User: The target is a DUF433 domain-containing protein from Acidobacteriota: MQVRGKNSVRGDSMVNMETIDWSECPLVEVKPGVQSGSPVLRGTRMPVNAIVDNFDYGLSAAEIAEQFEIAPEQVKAILTYAKSHRLAHPAR

The starting nanobody, numbered sequentially along its chain: QVQLVESGGGLVQAGGSLRLSCAASGFIYNIRMMAWYRQAPGKEREWVAAIYNKRGRTRYADSVKGRFTISRDNAKNTVYLQMNSLKPEDTAVYYCNVFVRLSPRNYEEYWGQGTQVTVSA

In silico complex, binder last:
Amino acid sequence: MQVRGKNSVRGDSMVNMETIDWSECPLVEVKPGVQSGSPVLRGTRMPVNAIVDNFDYGLSAAEIAEQFEIAPEQVKAILTYAKSHRLAHPAR
Amino acid sequence: QVQLVESGGGLVQAGGSLRLSCAASGFIYNIRMMAWYRQAPGKEREWVAAIYNKRGRTRYADSVKGRFTISRDNAKNTVYLQMNSLKPEDTAVYYCNVFVRLSPRNYEEYWGQGTQVTVSA
Repeated sequence: MQVRGKNSVRGDSMVNMETIDWSECPLVEVKPGVQSGSPVLRGTRMPVNAIVDNFDYGLSAAEIAEQFEIAPEQVKAILTYAKSHRLAHPAR
Repeated sequence: QVQLVESGGGLVQAGGSLRLSCAASGFIYNIRMMAWYRQAPGKEREWVAAIYNKRGRTRYADSVKGRFTISRDNAKNTVYLQMNSLKPEDTAVYYCNVFVRLSPRNYEEYWGQGTQVTVSA
């Protein structure tokens, strides 16, 4: 089982299963030892679920790109994938 | 490595107020976001509020809008949650969360140990 949110609270590192299946997203990778195996933007340690969470908190794609210093096109691509995946395989 | 210490929780009557604090210590460059979450017994942890590095933007869950205010003191790397008009439904363990950028390609997320808030009728 992958551990997320390392360092401070052990229980919080064992987060619930994601509602989005990232396995077919070309911008996303899962690597042993990176973010406890959580999905990240390819070539980085940036958790893609942080992008989706902040969108759900009410930030626009542009605001996410600004706040986290991520290329805006990558933010948009991640959010588009998340929306399409939820529609094709509704989170449950 | 960053350590987070929450404080300010306690027992309060409905309608009352509390102010939570979360102090970040250790290597603390480039905090991008600080947030509060809460978890009541038998429930899933839920997001409460976030404050962002640039322009001091804030966001709130609908259940707390107008009652809770998130703020920060950048000099102390401390985030606060002012909780007013408290309801029994606000009873939970409150967790501090920070999201740190260590390099262009390296991000880390840290969580505090939690502080109990109990609101009695």

Expert: All structures and outcomes here are computed predictions, untested by experiment.

User: My colleague thinks M33W, F99W and Y107W together weaken binding. Is that true?

Expert: Yes, predicted binding is far weaker, with no reliable pose. Originally, M33 touches the target's F68, F99 lies against its M46, P47, A50 and F68, and Y107 hydrogen-bonds to its Q35 and F68. Three tryptophans may overcrowd this largely hydrophobic patch.

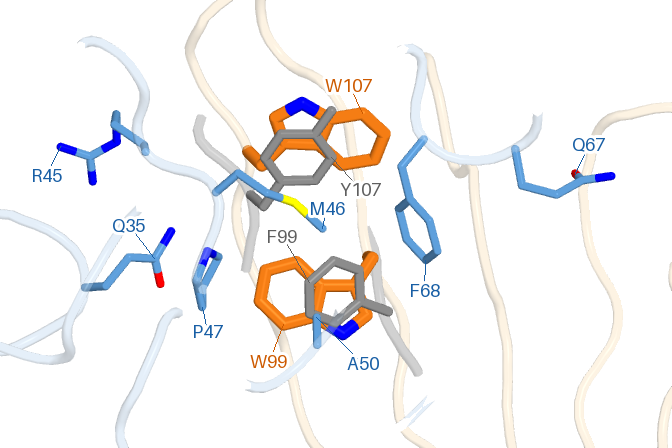
Y107W and F99W near the target's M46, P47 and F68, with old side chains gray, new ones orange and target residues blue. In every panel, a dashed line is a polar contact in that particular model; the description keeps to bonds found in a majority of the models.

User: In what direction, if any, do R105Y, Y107F and E108D move binding?

Expert: Predicted binding stays about level, so the starting design remains the template. Y105 keeps the backbone hydrogen bond to the target's R45 but loses its G43 and T44. F107 trades a hydrogen bond to target F68 for packing, and D108 preserves the salt bridge to target R45.

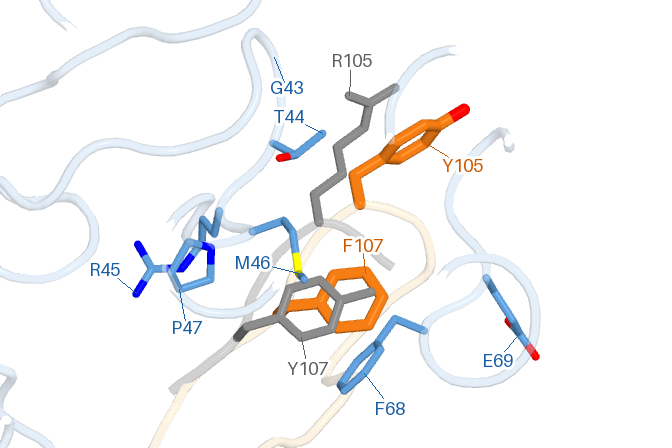
Y107F and R105Y near the target's T44, R45, M46 and F68.

User: Would you expect E109L to loosen the binder's hold?

Expert: No, the modelled hold is essentially unchanged, and the template stays. Neither side chain at this CDR3 position touches the target consistently.

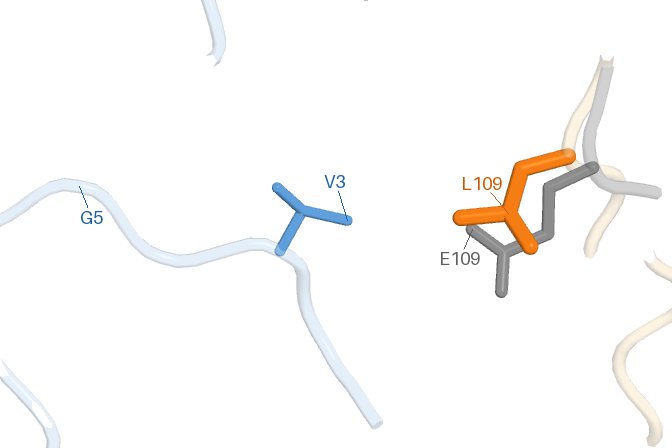
E109L with the target's V3 and G5.

User: Would R59Y, R105Y and N106E destabilise the complex?

Expert: Yes, severely in the prediction, which finds no dependable pose. The changes remove R59's salt bridge to the target's E63 and replace N106, which hydrogen-bonds to its R45. R105Y is tolerated in step 2, so suspicion falls on the other two.

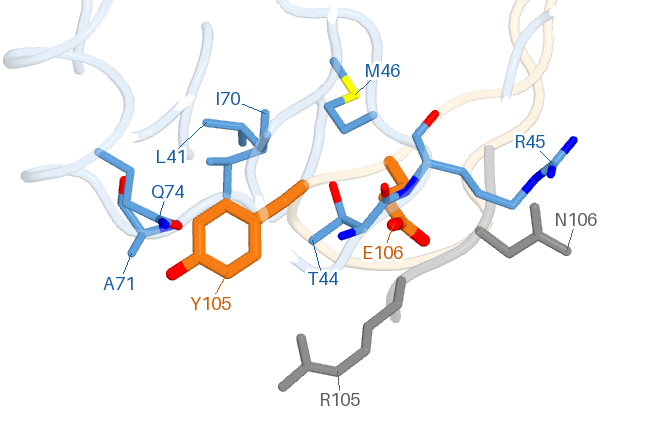
R105Y and N106E overlaid on the template's pose, near the target's T44, R45 and I70.

User: Verdict on N53K?

Expert: Beneficial in the prediction, and it becomes the template. Both side chains at this CDR2 position only graze the target's Q67. The pose shifts, and the binder's R57 and R59 actually lose some contacts, so the contacts do not explain the gain.

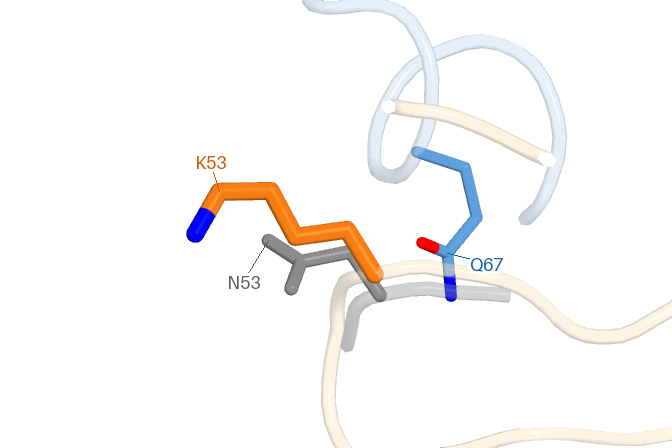
N53K beside the target's Q67.

User: Is my colleague right that Y52M with R59H binds more poorly than the template?

Expert: Yes, far more poorly by prediction, with no trustworthy pose. Y52 hydrogen-bonds to the target's N54 and nestles against its L59, Q67 and F68. Methionine lacks both the ring and the hydroxyl, while the shorter, mostly neutral H59 is unlikely to keep the salt bridge to target E63.

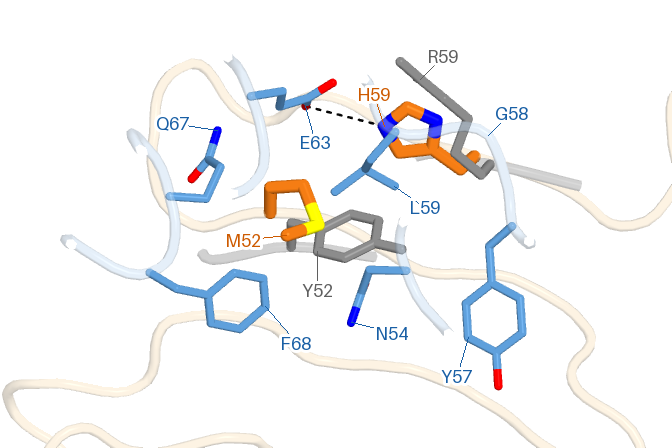
Y52M and R59H near the target's N54, L59, E63 and F68.

User: Which way do P104R, R105Y and Y107F move binding?

Expert: Upward, as predicted, and all three enter the template. Where R105 has only a hydrogen bond to the target's G43, Y105 rests on its T44 and I70 and hydrogen-bonds to the backbone of its R45 and A71. F107 gives up hydrogen bonds but lies against target M46 and F68, while position 104 still has no lasting contact.

Better packing may explain the gain. However, R105Y and Y107F are neutral in step 2's different background, so no single change earns the credit.

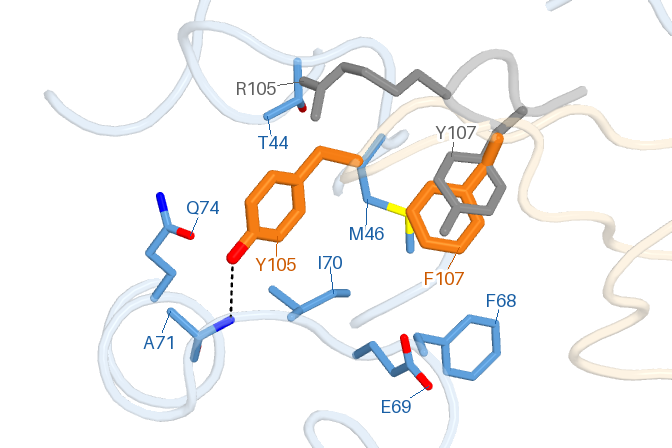
Y107F and R105Y near the target's T44, M46, F68 and I70.

User: Would F107M loosen the hold?

Expert: No, the predicted hold is similar, and F107 stays. Methionine covers the same target residues, M46 and F68, suggesting that hydrophobic bulk matters more here than a ring.

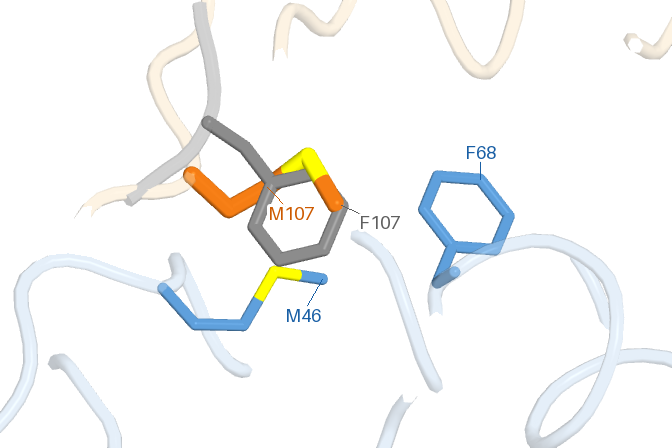
F107M with the target's M46 and F68.

User: Would you expect Y52T, R55H and E108L to destabilise the complex?

Expert: Yes, the modelled complex is greatly destabilised and has no clear pose. Threonine is probably too short to span the target's N54 and F68 as Y52 does, and R55's salt bridge to target E66 is also at stake. E108 has no regular contact to lose.

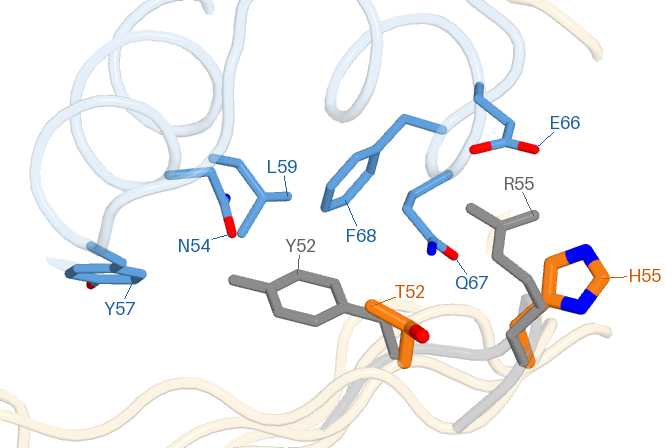
Y52T and R55H overlaid on the template's pose, near the target's N54, E66 and F68.

User: Verdict on R55Q, Y105V and Y110Q?

Expert: Detrimental, the prediction says. Neutral Q55 loses the salt bridge to the target's E66. The small V105 keeps target T44 and R45 but no longer reaches I70 or A71. Either loss could matter, whereas position 110 makes no consistent contact before or after.

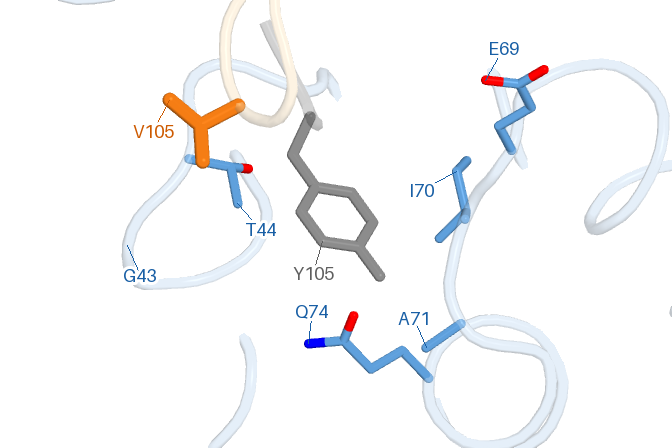
Y105V near the target's T44, I70 and A71.

User: My colleague suspects that Y52N, N106F and Y110R weaken binding. Do you agree?

Expert: Yes, predicted binding falls sharply, leaving no credible pose. Asparagine offers little of Y52's packing surface, and phenylalanine's side chain cannot hydrogen-bond to the target's R45 as N106 can. Y110 has no stable contact to give up.

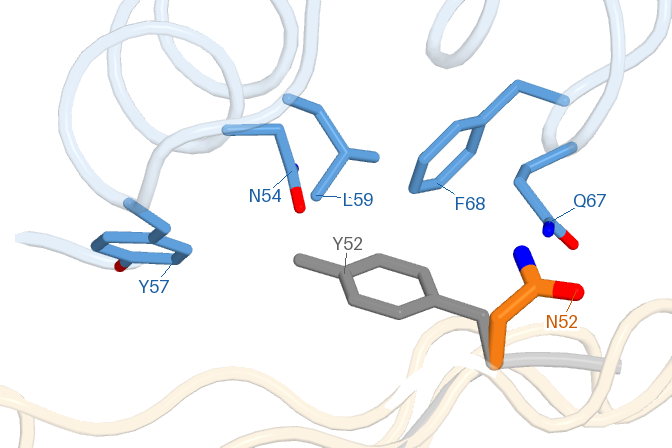
Y52N overlaid on the template's pose, near the target's N54, L59 and F68.

User: In what direction does E108N move binding?

Expert: Neither, in the prediction, so the template keeps E108. Neither residue holds a contact in this background, and the binder's E44 slips off the target's M14 at no evident cost.

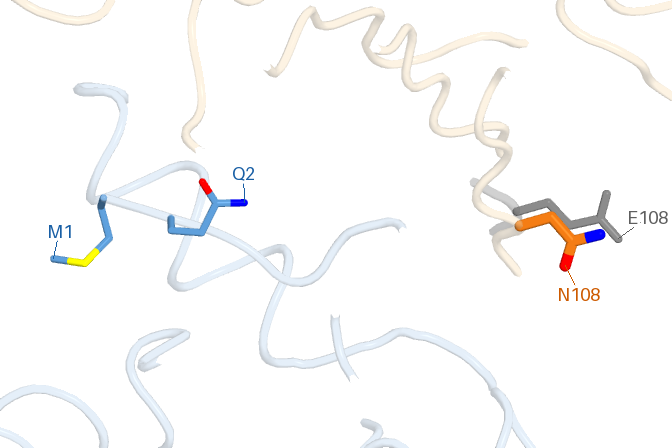
E108N with the target's M1 and Q2.

User: Would you expect N97V to loosen the hold?

Expert: Yes, the predicted hold loosens drastically, and the pose becomes uncertain. N97 has no persistent target contact, so the interface does not explain this. It sits at the base of CDR3 and may help shape that loop.

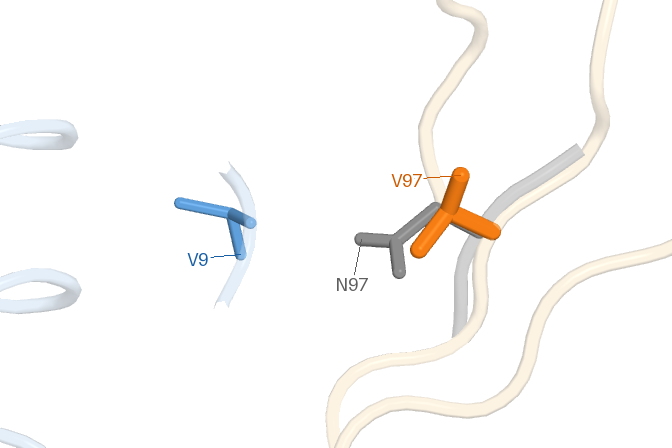
N97V overlaid on the template's pose, with the target's V9.

User: Would N97D, F99I and Y105F destabilise the complex?

Expert: Yes, heavily, with no convincing pose predicted. Isoleucine removes F99's ring from the target's M46, P47, A50 and F68, and F105 lacks the hydroxyl that probably bonds to its A71. Since N97 is sensitive on its own, the blame cannot be divided.

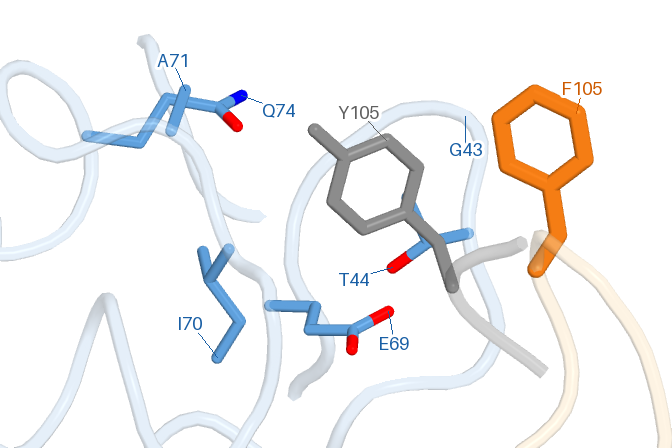
Y105F overlaid on the template's pose, near the target's T44, I70 and A71.

User: Verdict on K54I with R101S?

Expert: Predicted to be beneficial, and both join the template. I54 keeps K54's packing on the target's E66 and Q67 and its backbone hydrogen bond to Q67. S101 gives up a salt bridge to target E69, but the binder's R104 and R32 gain hydrogen bonds to the backbone of target E69 and E66, respectively. Thinning out the positive charges may let those arginines settle.

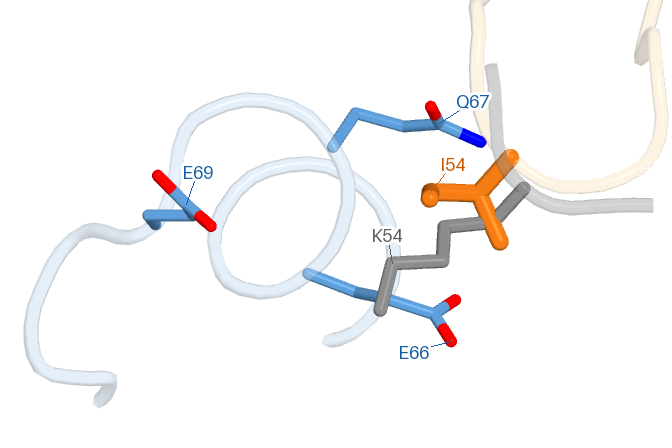
K54I near the target's E66, Q67 and E69.

User: Is it true, as my colleague thinks, that Y52S, I54V and F99L bind more poorly?

Expert: Yes, much more poorly in the model, which settles on no pose. All three side chains shrink. I54 lines the target's E66 and Q67, while Y52 and F99 both press on its F68, so lost packing is a plausible cause.

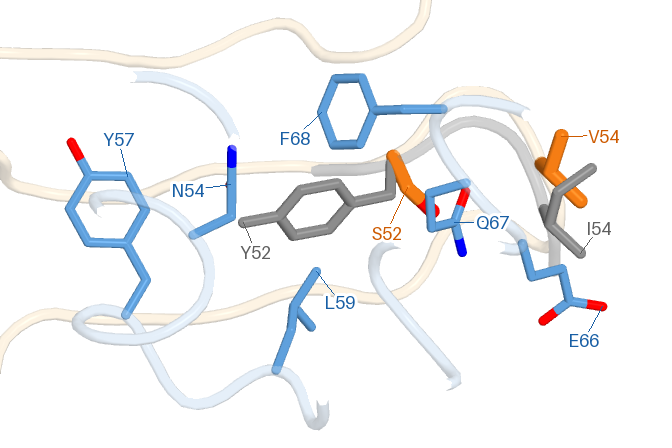
Y52S and I54V overlaid on the template's pose, near the target's N54, Q67 and F68.

User: Which way do Y52Q, F99I and R104P move binding?

Expert: Steeply downward in the prediction, without a reliable pose. Two aromatic rings around the target's F68 disappear, and proline is unlikely to keep R104's hydrogen bond to its E69. Earlier templates tolerate P104, which points toward the rings.

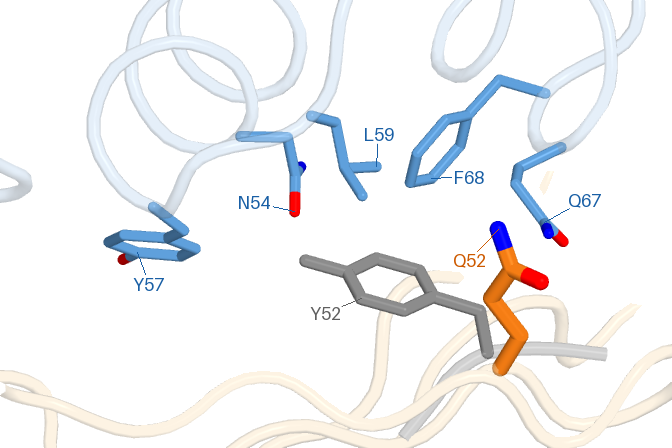
Y52Q overlaid on the template's pose, near the target's N54, L59 and F68.

User: Would R32P with Y105L loosen the hold?

Expert: Yes, the computed hold is far looser. P32, in CDR1, still touches the target's F68 but loses R32's salt bridge to its E69 and hydrogen bonds to its E66 and Q67. L105 stays against target T44 and I70 but loses L41, A71 and Q74. Both changes strip away polar anchors, and either may be responsible.

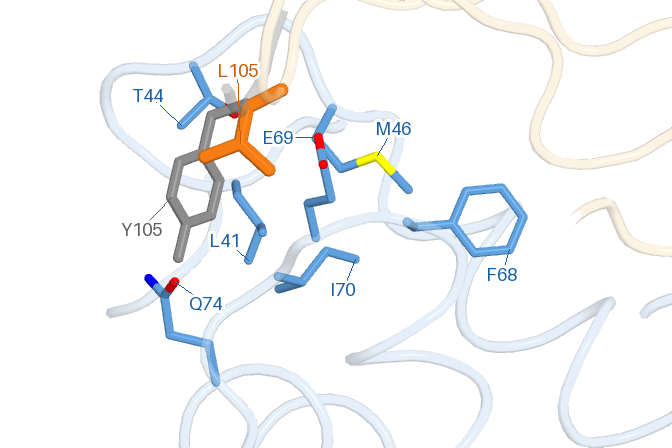
Y105L near the target's L41, T44, I70 and Q74.

User: Would Y52H, I54Q and R57I destabilise the complex?

Expert: Yes, strongly, and no firm pose is predicted. Histidine's smaller ring may not fill Y52's place between the target's N54 and F68. Glutamine replaces I54's hydrophobic packing on target E66 and Q67, and isoleucine cannot form R57's salt bridge to target E63.

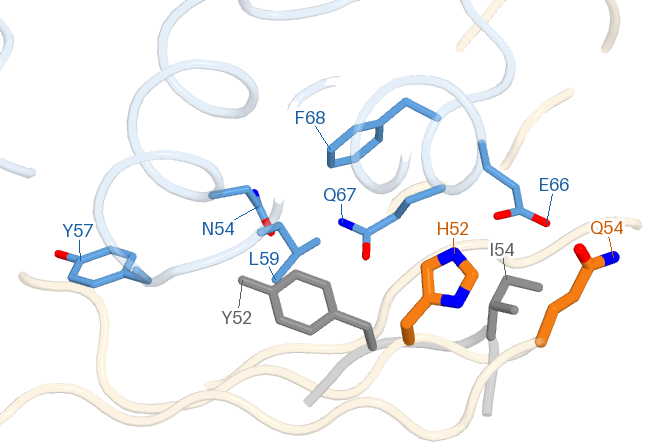
Y52H and I54Q overlaid on the template's pose, near the target's N54, E66 and Q67.

User: Which design is best overall?

Expert: The template from step 15, carrying N53K, K54I, R101S, P104R, R105Y and Y107F. It has a confidently modelled interface and is predicted to bind far better than the start: QVQLVESGGGLVQAGGSLRLSCAASGFIYNIRMMAWYRQAPGKEREWVAAIYKIRGRTRYADSVKGRFTISRDNAKNTVYLQMNSLKPEDTAVYYCNVFVSLSRYNFEEYWGQGTQVTVSA

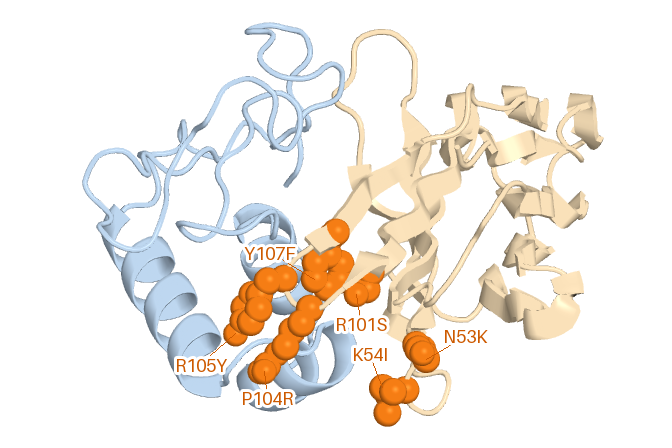
The whole final complex, with the target pale blue, the binder pale orange and side chains that differ from the start as orange spheres.

User: What does this target want from a binder?

Expert: The predictions favor hydrophobic packing around the target's F68, supplied by the binder's M33, Y52, F99 and either phenylalanine or methionine at 107. They favor tyrosine at 105, which packs against target T44 and I70 and hydrogen-bonds to A71 and Q74. Binder N106 engages target R45, while framework Y37 and W47 meet target Y57.

Around that core, they favor binder arginines at 32, 57 and 59, facing the target's acidic E69 and E63. Not every charge is needed, since I54 and S101 together improve on lysine and arginine. K53 also helps, for unclear reasons, while 108 and 109 tolerate the changes tried alone.

The predictions argue against crowding the core with tryptophans or replacing Y52 or F99, although those changes only ever come in combinations. They also favor keeping N97, which appears to matter without any steady contact with the target.